Client: The target is a GNAT family acetyltransferase from Blautia hansenii, with this sequence: MRLKKKDKIFYLRKLPKQDINEVLRLTVRTVEEDYFVGIEEKEQHAFLFHYSDIGKIVFITYGEALERK

The starting binder is: QGYDIIIDLILENSEEAEEVRQLLKRAGFRVRRRNTDGSYILIIYMDKKNNEEINDLFDRIAILIGKYARTGDEEILEQLEEALKELIRKLRQ

Here is the predicted structure of the unmutated complex.
């Protein structure tokens, strides 16, 4: 699976102790061999992921993220 | 500049990730740790920036942090420290 700059991805942000369980819409800003950075559309917050996070906490489709919510 | 920027780094849960958290605190950054199963979430709070150069430098720093937390590679730590010095310099401008 290879991401590109400007791809849309969906981050399932779960912080149970902070009562956070939400799907964030991100746009990929930076891609390297093992890591990528996505930027959340509303607040412009940045998020670092490793490619192994895909399918676990970050997803290619909104529906996949919702299924895991 | 009215708003904090929240930056979540999804890291390996390692001694090196905790080392990075302490390094950032000593450098003066406001940081928080959140624990999840198998992950170390490092949350960095910074003043808002609308500067492509700072964004590029930050993304490089974030990736170096991820690499160091995963590998413990001292060359990556050296690059991270150099990049942090540059980021701090630019934030003071």
């Amino acid at each position: 699976m290879r991401l590109k700059k400007k791809d849309k991805i969906f981050y399932l942000r779960k912080l149970p102790k902070q009562d956070i369980n939400e799907v964030l819409r991100l746009t990929v800003r930076t891609v390297e061999e093992d890591y990528f950075v996505g930027i959340e559309e509303k607040e412009q917050h940045a998020f670092l992921f490793h490619y192994s996070d895909i399918g676990k906490i970050v997803f290619i489709t909104y529906g996949e993220a919702l299924e895991r919510k | 500049q009215g708003y904090d920027i929240i930056i979540d780094l999804i890291l390996e849960n390692s001694e090196e990730a905790e080392e990075v958290r302490q390094l950032l605190k000593r450098a003066g950054f406001r940081v928080r740790r959140r624990n999840t199963d198998g992950s170390y979430i490092l949350i960095i709070y910074m003043d808002k920036k609308n500067n492509e150069e700072i964004n590029d430098l930050f993304d490089r720093i974030a990736i170096l942090i991820g690499k160091y937390a995963r590998t413990g590679d001292e060359e990556i730590l050296e690059q991270l420290e150099e990049a942090l010095k540059e980021l701090i310099r630019k934030l003071r401008q």

Consultant: All the structures and binding outcomes here are computed predictions, and none comes from an assay.

Client: Are G to S at position 66 and R to K at position 70 together expected to increase the binder's affinity?

Consultant: No; a large decrease is expected. In the binder's second helix, G66 makes a backbone hydrogen bond to target Y35, while R70 lies against target H50 and hydrogen bonds to it. The variant has no reliable pose. Serine may crowd the close approach to Y35, or lysine may serve H50 less well. The starting binder remains the working design.

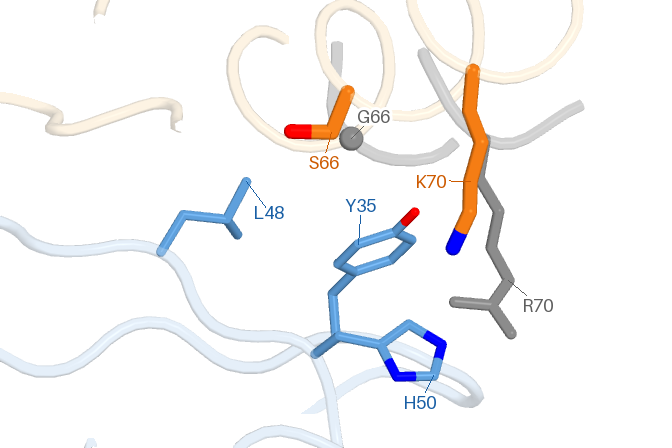
G66S and R70K near target Y35, L48 and H50, with old side chains gray, new ones orange and target residues blue. Dashes in these pictures mark polar contacts in a single prediction; the text counts only contacts that most of the models share.

Client: I'm worried that T to S at position 36 with K to H at position 67 might wreck binding. Should I be?

Consultant: Yes, binding is predicted to worsen greatly. Binder T36, on the second strand, only grazes target K14, but K67 in the second helix forms a salt bridge with target E32 and rests on Y35. This design cannot be placed with confidence. I suspect the histidine, which is shorter and mostly uncharged, though it isn't tried alone.

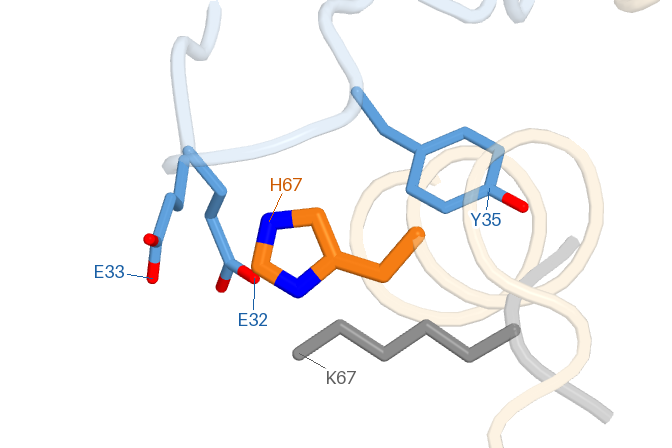
K67H overlaid on the earlier pose, beside target E32, E33 and Y35.

Client: What is the expected affinity change for K to R at position 67 plus R to L at position 70?

Consultant: A large predicted decrease. No dependable pose emerges to show the new contacts. Arginine keeps the positive charge facing target E32, whereas leucine cannot reproduce the side-chain hydrogen bond to target H50. That makes position 70 the likelier problem.

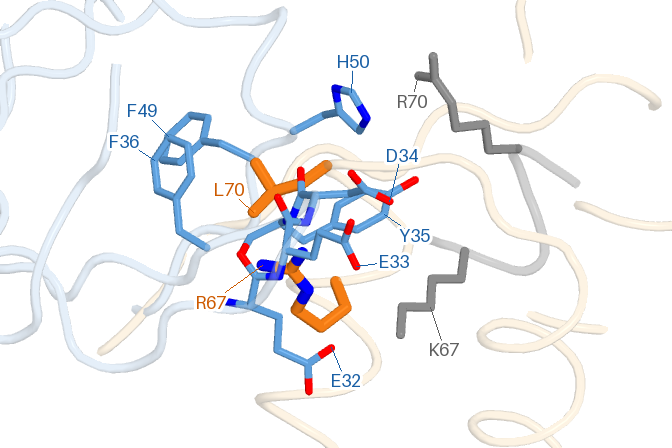
K67R and R70L overlaid on the earlier pose, near target E32, D34, Y35 and H50.

Client: Is I to A at position 6 with K to V at position 67 neutral for binding?

Consultant: No, it's predicted to be very detrimental. I6, on the binder's first strand, leans against target H45, and alanine offers much less surface. Valine at 67 cannot form the salt bridge to target E32. The binding mode becomes uncertain, and either loss could be responsible.

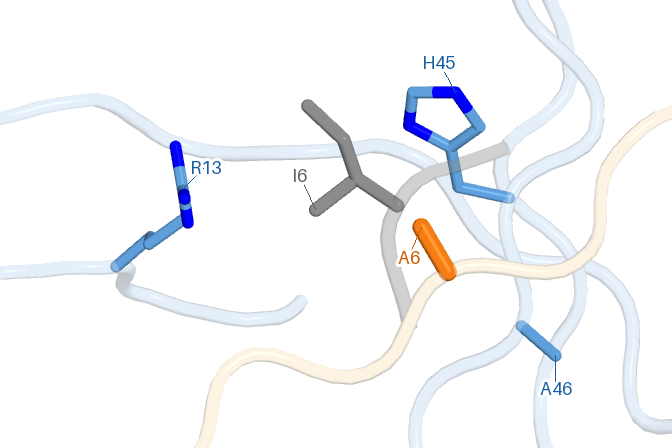
I6A beside target R13, H45 and A46.

Client: Weaker or stronger: the binder with only I to V at position 6?

Consultant: Weaker, by prediction. Valine still meets target H45, as isoleucine does, so the contacts don't explain the drop. Having one carbon fewer may make the fit less snug. We keep I6.

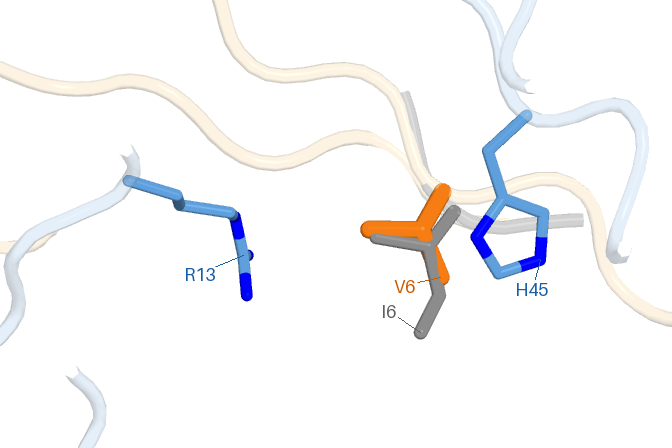
I6V beside target R13 and H45.

Client: Should I to V at position 7 with F to Y at position 58 increase affinity?

Consultant: No; a decrease is expected. Binder I7 sits against target A46, which valine hardly reaches. F58, in the second helix, brushes target R29 and A46, while tyrosine makes no lasting contact. Both substitutions seem to loosen the same patch, so I can't divide the blame.

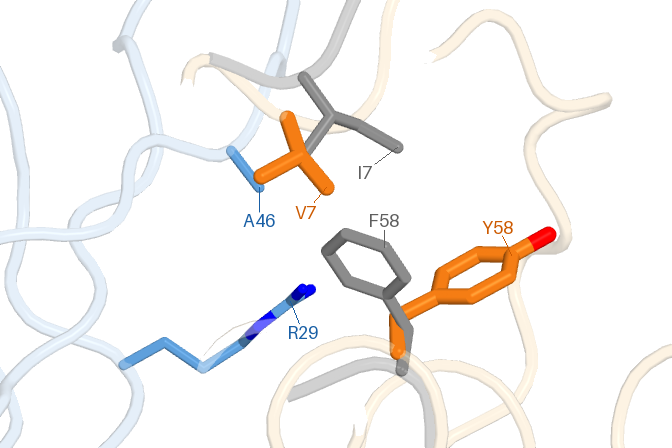
I7V and F58Y near target R29 and A46.

Client: Should I worry about I to V at position 6 combined with I to R at position 10?

Consultant: No, predicted binding stays about the same. Binder V6 keeps target H45, adds contact with F47 and makes backbone hydrogen bonds with A46 and F47. R10 still touches target I57, but loses isoleucine's contact with F49 and its backbone bond to L48. Binder A62 also leaves L48. Gains at one end of the strand may offset losses at the other. The working design is unchanged.

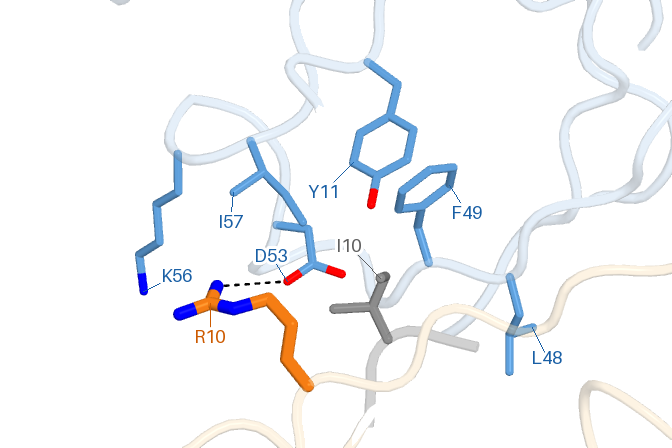
I10R among target residues including L48, F49, D53 and I57.

Client: How is affinity expected to change with D to E at position 8 and R to N at position 92?

Consultant: A large increase is predicted. Binder D8, on the first strand, has a salt bridge to target R13, contact with F47 and backbone hydrogen bonds to A46 and L48. Glutamate keeps all these and, being one carbon longer, also lies along R13 and hydrogen bonds to target Y11. Position 92, in the binder's third helix, has no stable target contact before or after. E8 is therefore the plausible cause, though it isn't isolated. Both substitutions enter the working design.

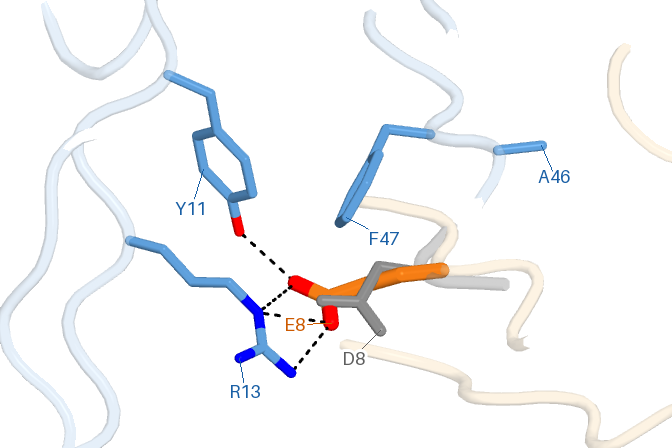
D8E with target Y11, R13, A46 and F47.

Client: Is N to Q at position 55 with K to I at position 67 a neutral change?

Consultant: No, the prediction is that it's detrimental. In the working design, N55 in the second helix hydrogen bonds to target R29; glutamine stays in contact but loses that bond. Isoleucine at 67 retains target Y35 but gives up the salt bridge to E32. Nonpolar contact alone seems a poor replacement for these polar interactions.

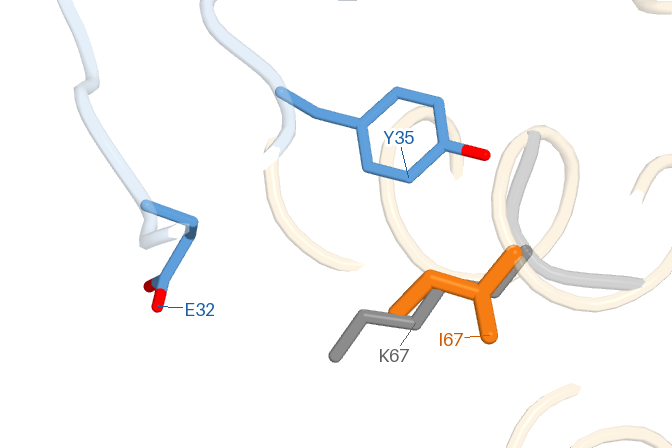
K67I beside target E32 and Y35.

Client: Weaker or stronger with K to S at position 67?

Consultant: Much weaker in the prediction. Serine holds neither target E32 nor Y35, and the binder shifts. Elsewhere, binder E8 no longer lies along target R13, and binder T36 loses a hydrogen bond to the backbone of target K14. This single substitution suggests that the long, charged side chain at 67 helps position the whole binder.

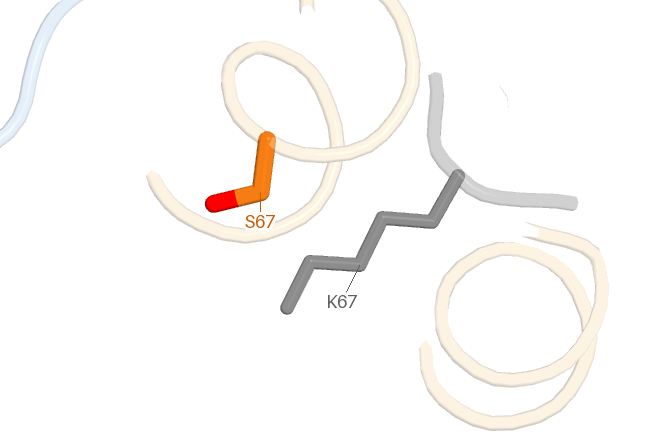
K67S, with the previous binder overlaid on the new pose.

Client: Is K to R at position 67, on its own, expected to increase affinity?

Consultant: Yes, an increase is expected. Arginine preserves the salt bridge to target E32 and the contact with Y35, and its broad, charged tip also reaches target D34 to form another salt bridge. That apparently outweighs losing binder T36's bond to target K14. R67 joins the working design. This also casts more suspicion on L70 in the earlier pairing, although that design lacked E8 and N92.

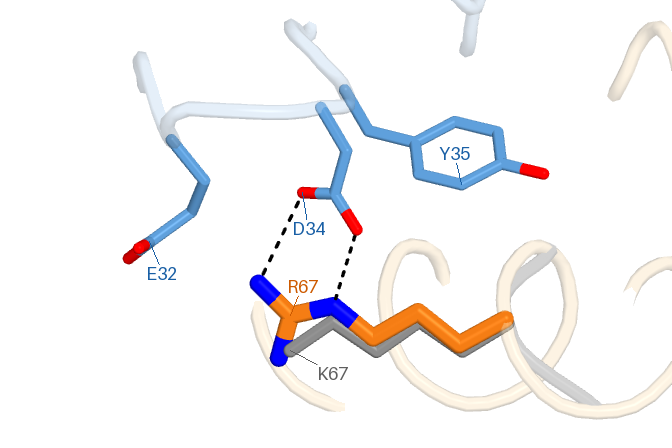
K67R with target E32, D34 and Y35.

Client: Might I to V at both positions 5 and 10 wreck binding?

Consultant: No, they seem to leave predicted binding alone. Binder V5 still touches target H45, and V10 keeps the backbone bond to target L48 and the contacts with F49 and I57. Binder R34 picks up a contact with target L15. The smaller branched side chains appear sufficient here, but with no clear gain, we keep the isoleucines.

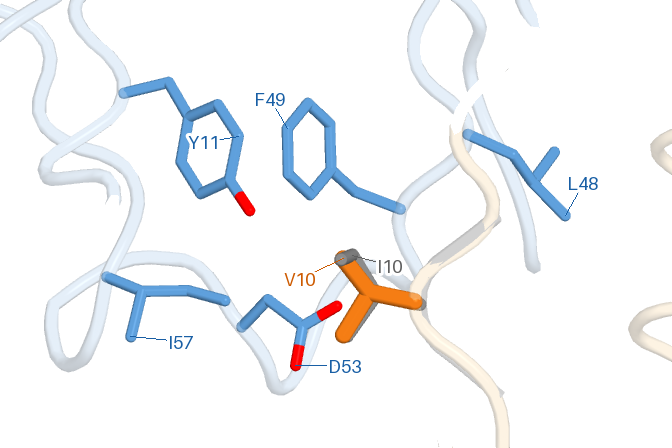
I10V near target L48, F49 and I57.

Client: What change is expected from L to V at position 9 and I to A at position 63?

Consultant: A steep fall in predicted affinity. Binder L9, on the first strand, covers target L48, and I63, in the second helix, nestles against target E32 and Y35. Shrinking both plausibly leaves gaps in the interface, but no trustworthy pose remains to show which matters more.

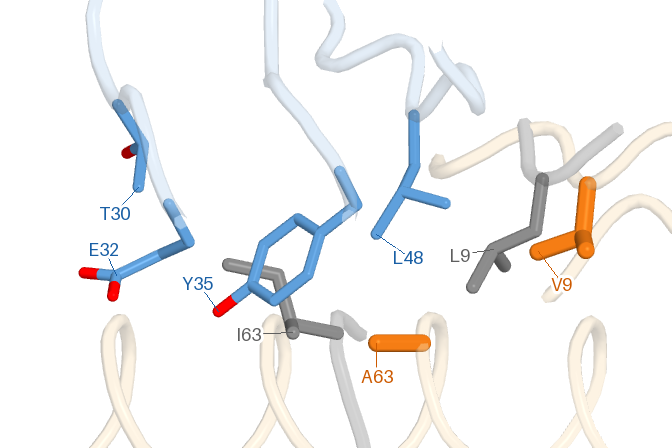
L9V and I63A near target T30, E32, Y35 and L48.

Client: Is I to V at position 10 with I to M at position 63 neutral?

Consultant: No, it's predicted to be strongly detrimental, and the binder's placement becomes unreliable. V10 keeps its contacts in the design with V5, so suspicion falls on M63. Methionine is hydrophobic too, but its longer, flexible chain may not fit against target E32 and Y35 as branched isoleucine does.

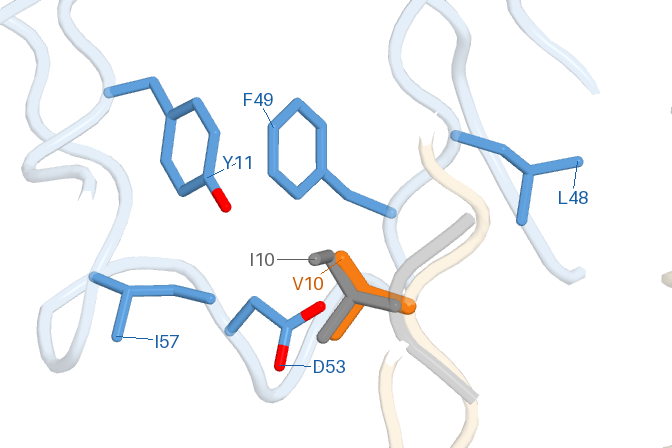
I10V beside target Y11, L48, F49, D53 and I57.

Client: Weaker or stronger: I to M at position 7 with G to L at position 66?

Consultant: Far weaker, as modelled. Binder M7 reaches beyond target A46 to V37 and L48, and L66 presses against target Y35 and L48. Binder T36 and I63 gain contacts with target L15 and L48, respectively. However, the backbone bond from position 66 to Y35 disappears, as does binder I10's to L48, and binder E8 loses its bond to target Y11 and its close fit along R13. The added bulk may wedge the surfaces out of alignment despite the new hydrophobic contacts.

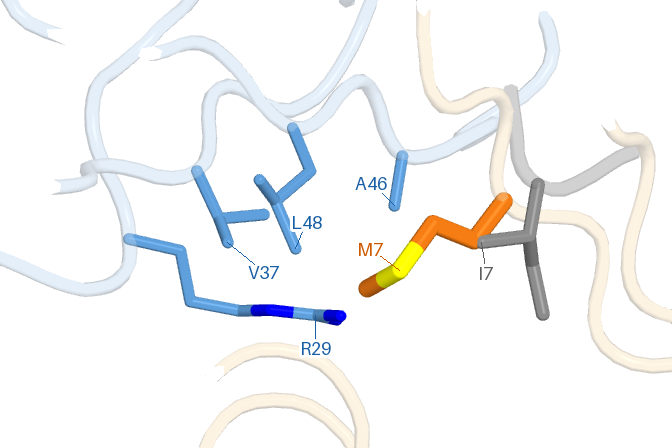
I7M among target R29, V37, A46 and L48.

Client: Is R to N at position 67 expected to increase affinity?

Consultant: No; a large decrease is expected. Asparagine is short and neutral, so it cannot replace arginine's salt bridges to target E32 and D34, and it offers less surface to Y35. No convincing pose is found. As with serine, polarity without length and charge seems insufficient. We keep R67.

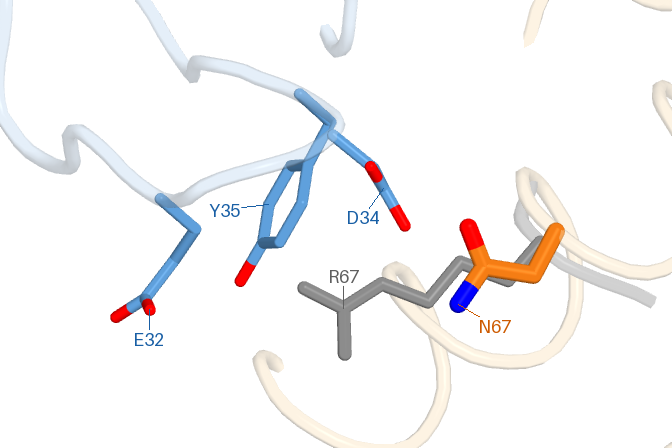
R67N beside target E32, D34 and Y35.

Client: Which design comes out best overall?

Consultant: The one with D to E at position 8, K to R at position 67 and R to N at position 92. It is predicted to bind far better than the start, with a confidently modelled interface. Its sequence is: QGYDIIIELILENSEEAEEVRQLLKRAGFRVRRRNTDGSYILIIYMDKKNNEEINDLFDRIAILIGRYARTGDEEILEQLEEALKELIRKLNQ

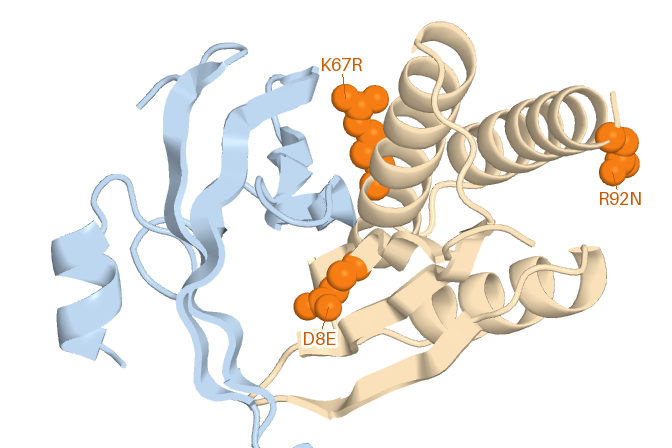
The final complex, with the target pale blue, the binder pale orange and side chains that differ from the start as orange spheres.

Client: What does this target want from a binder?

Consultant: The predictions favor a strand and a helix working together. The binder's strand, positions 5 to 10, makes backbone hydrogen bonds with target A46 and L48 and lays hydrophobic side chains along H45 to F49. Glutamate appears to suit position 8, reaching target R13 and Y11. I6, I7 and L9 are best kept, while 5 and 10 tolerate valine.

On the helix, the clearest preference is a long, positive side chain at 67, ideally arginine, for target E32, D34 and Y35. The predictions also support keeping branched I63, tiny G66 and R70 beside target H50, though these are only changed in pairs. N55 and D59 supply polar bonds to target R29 and T30, and A62 meets L48, but 59 and 62 are never varied.

The changes to avoid are short or uncharged residues at 67, trimming the central hydrophobic side chains, and added bulk around 7 and 66, where extra contact comes with lost hydrogen bonds and weaker predicted binding.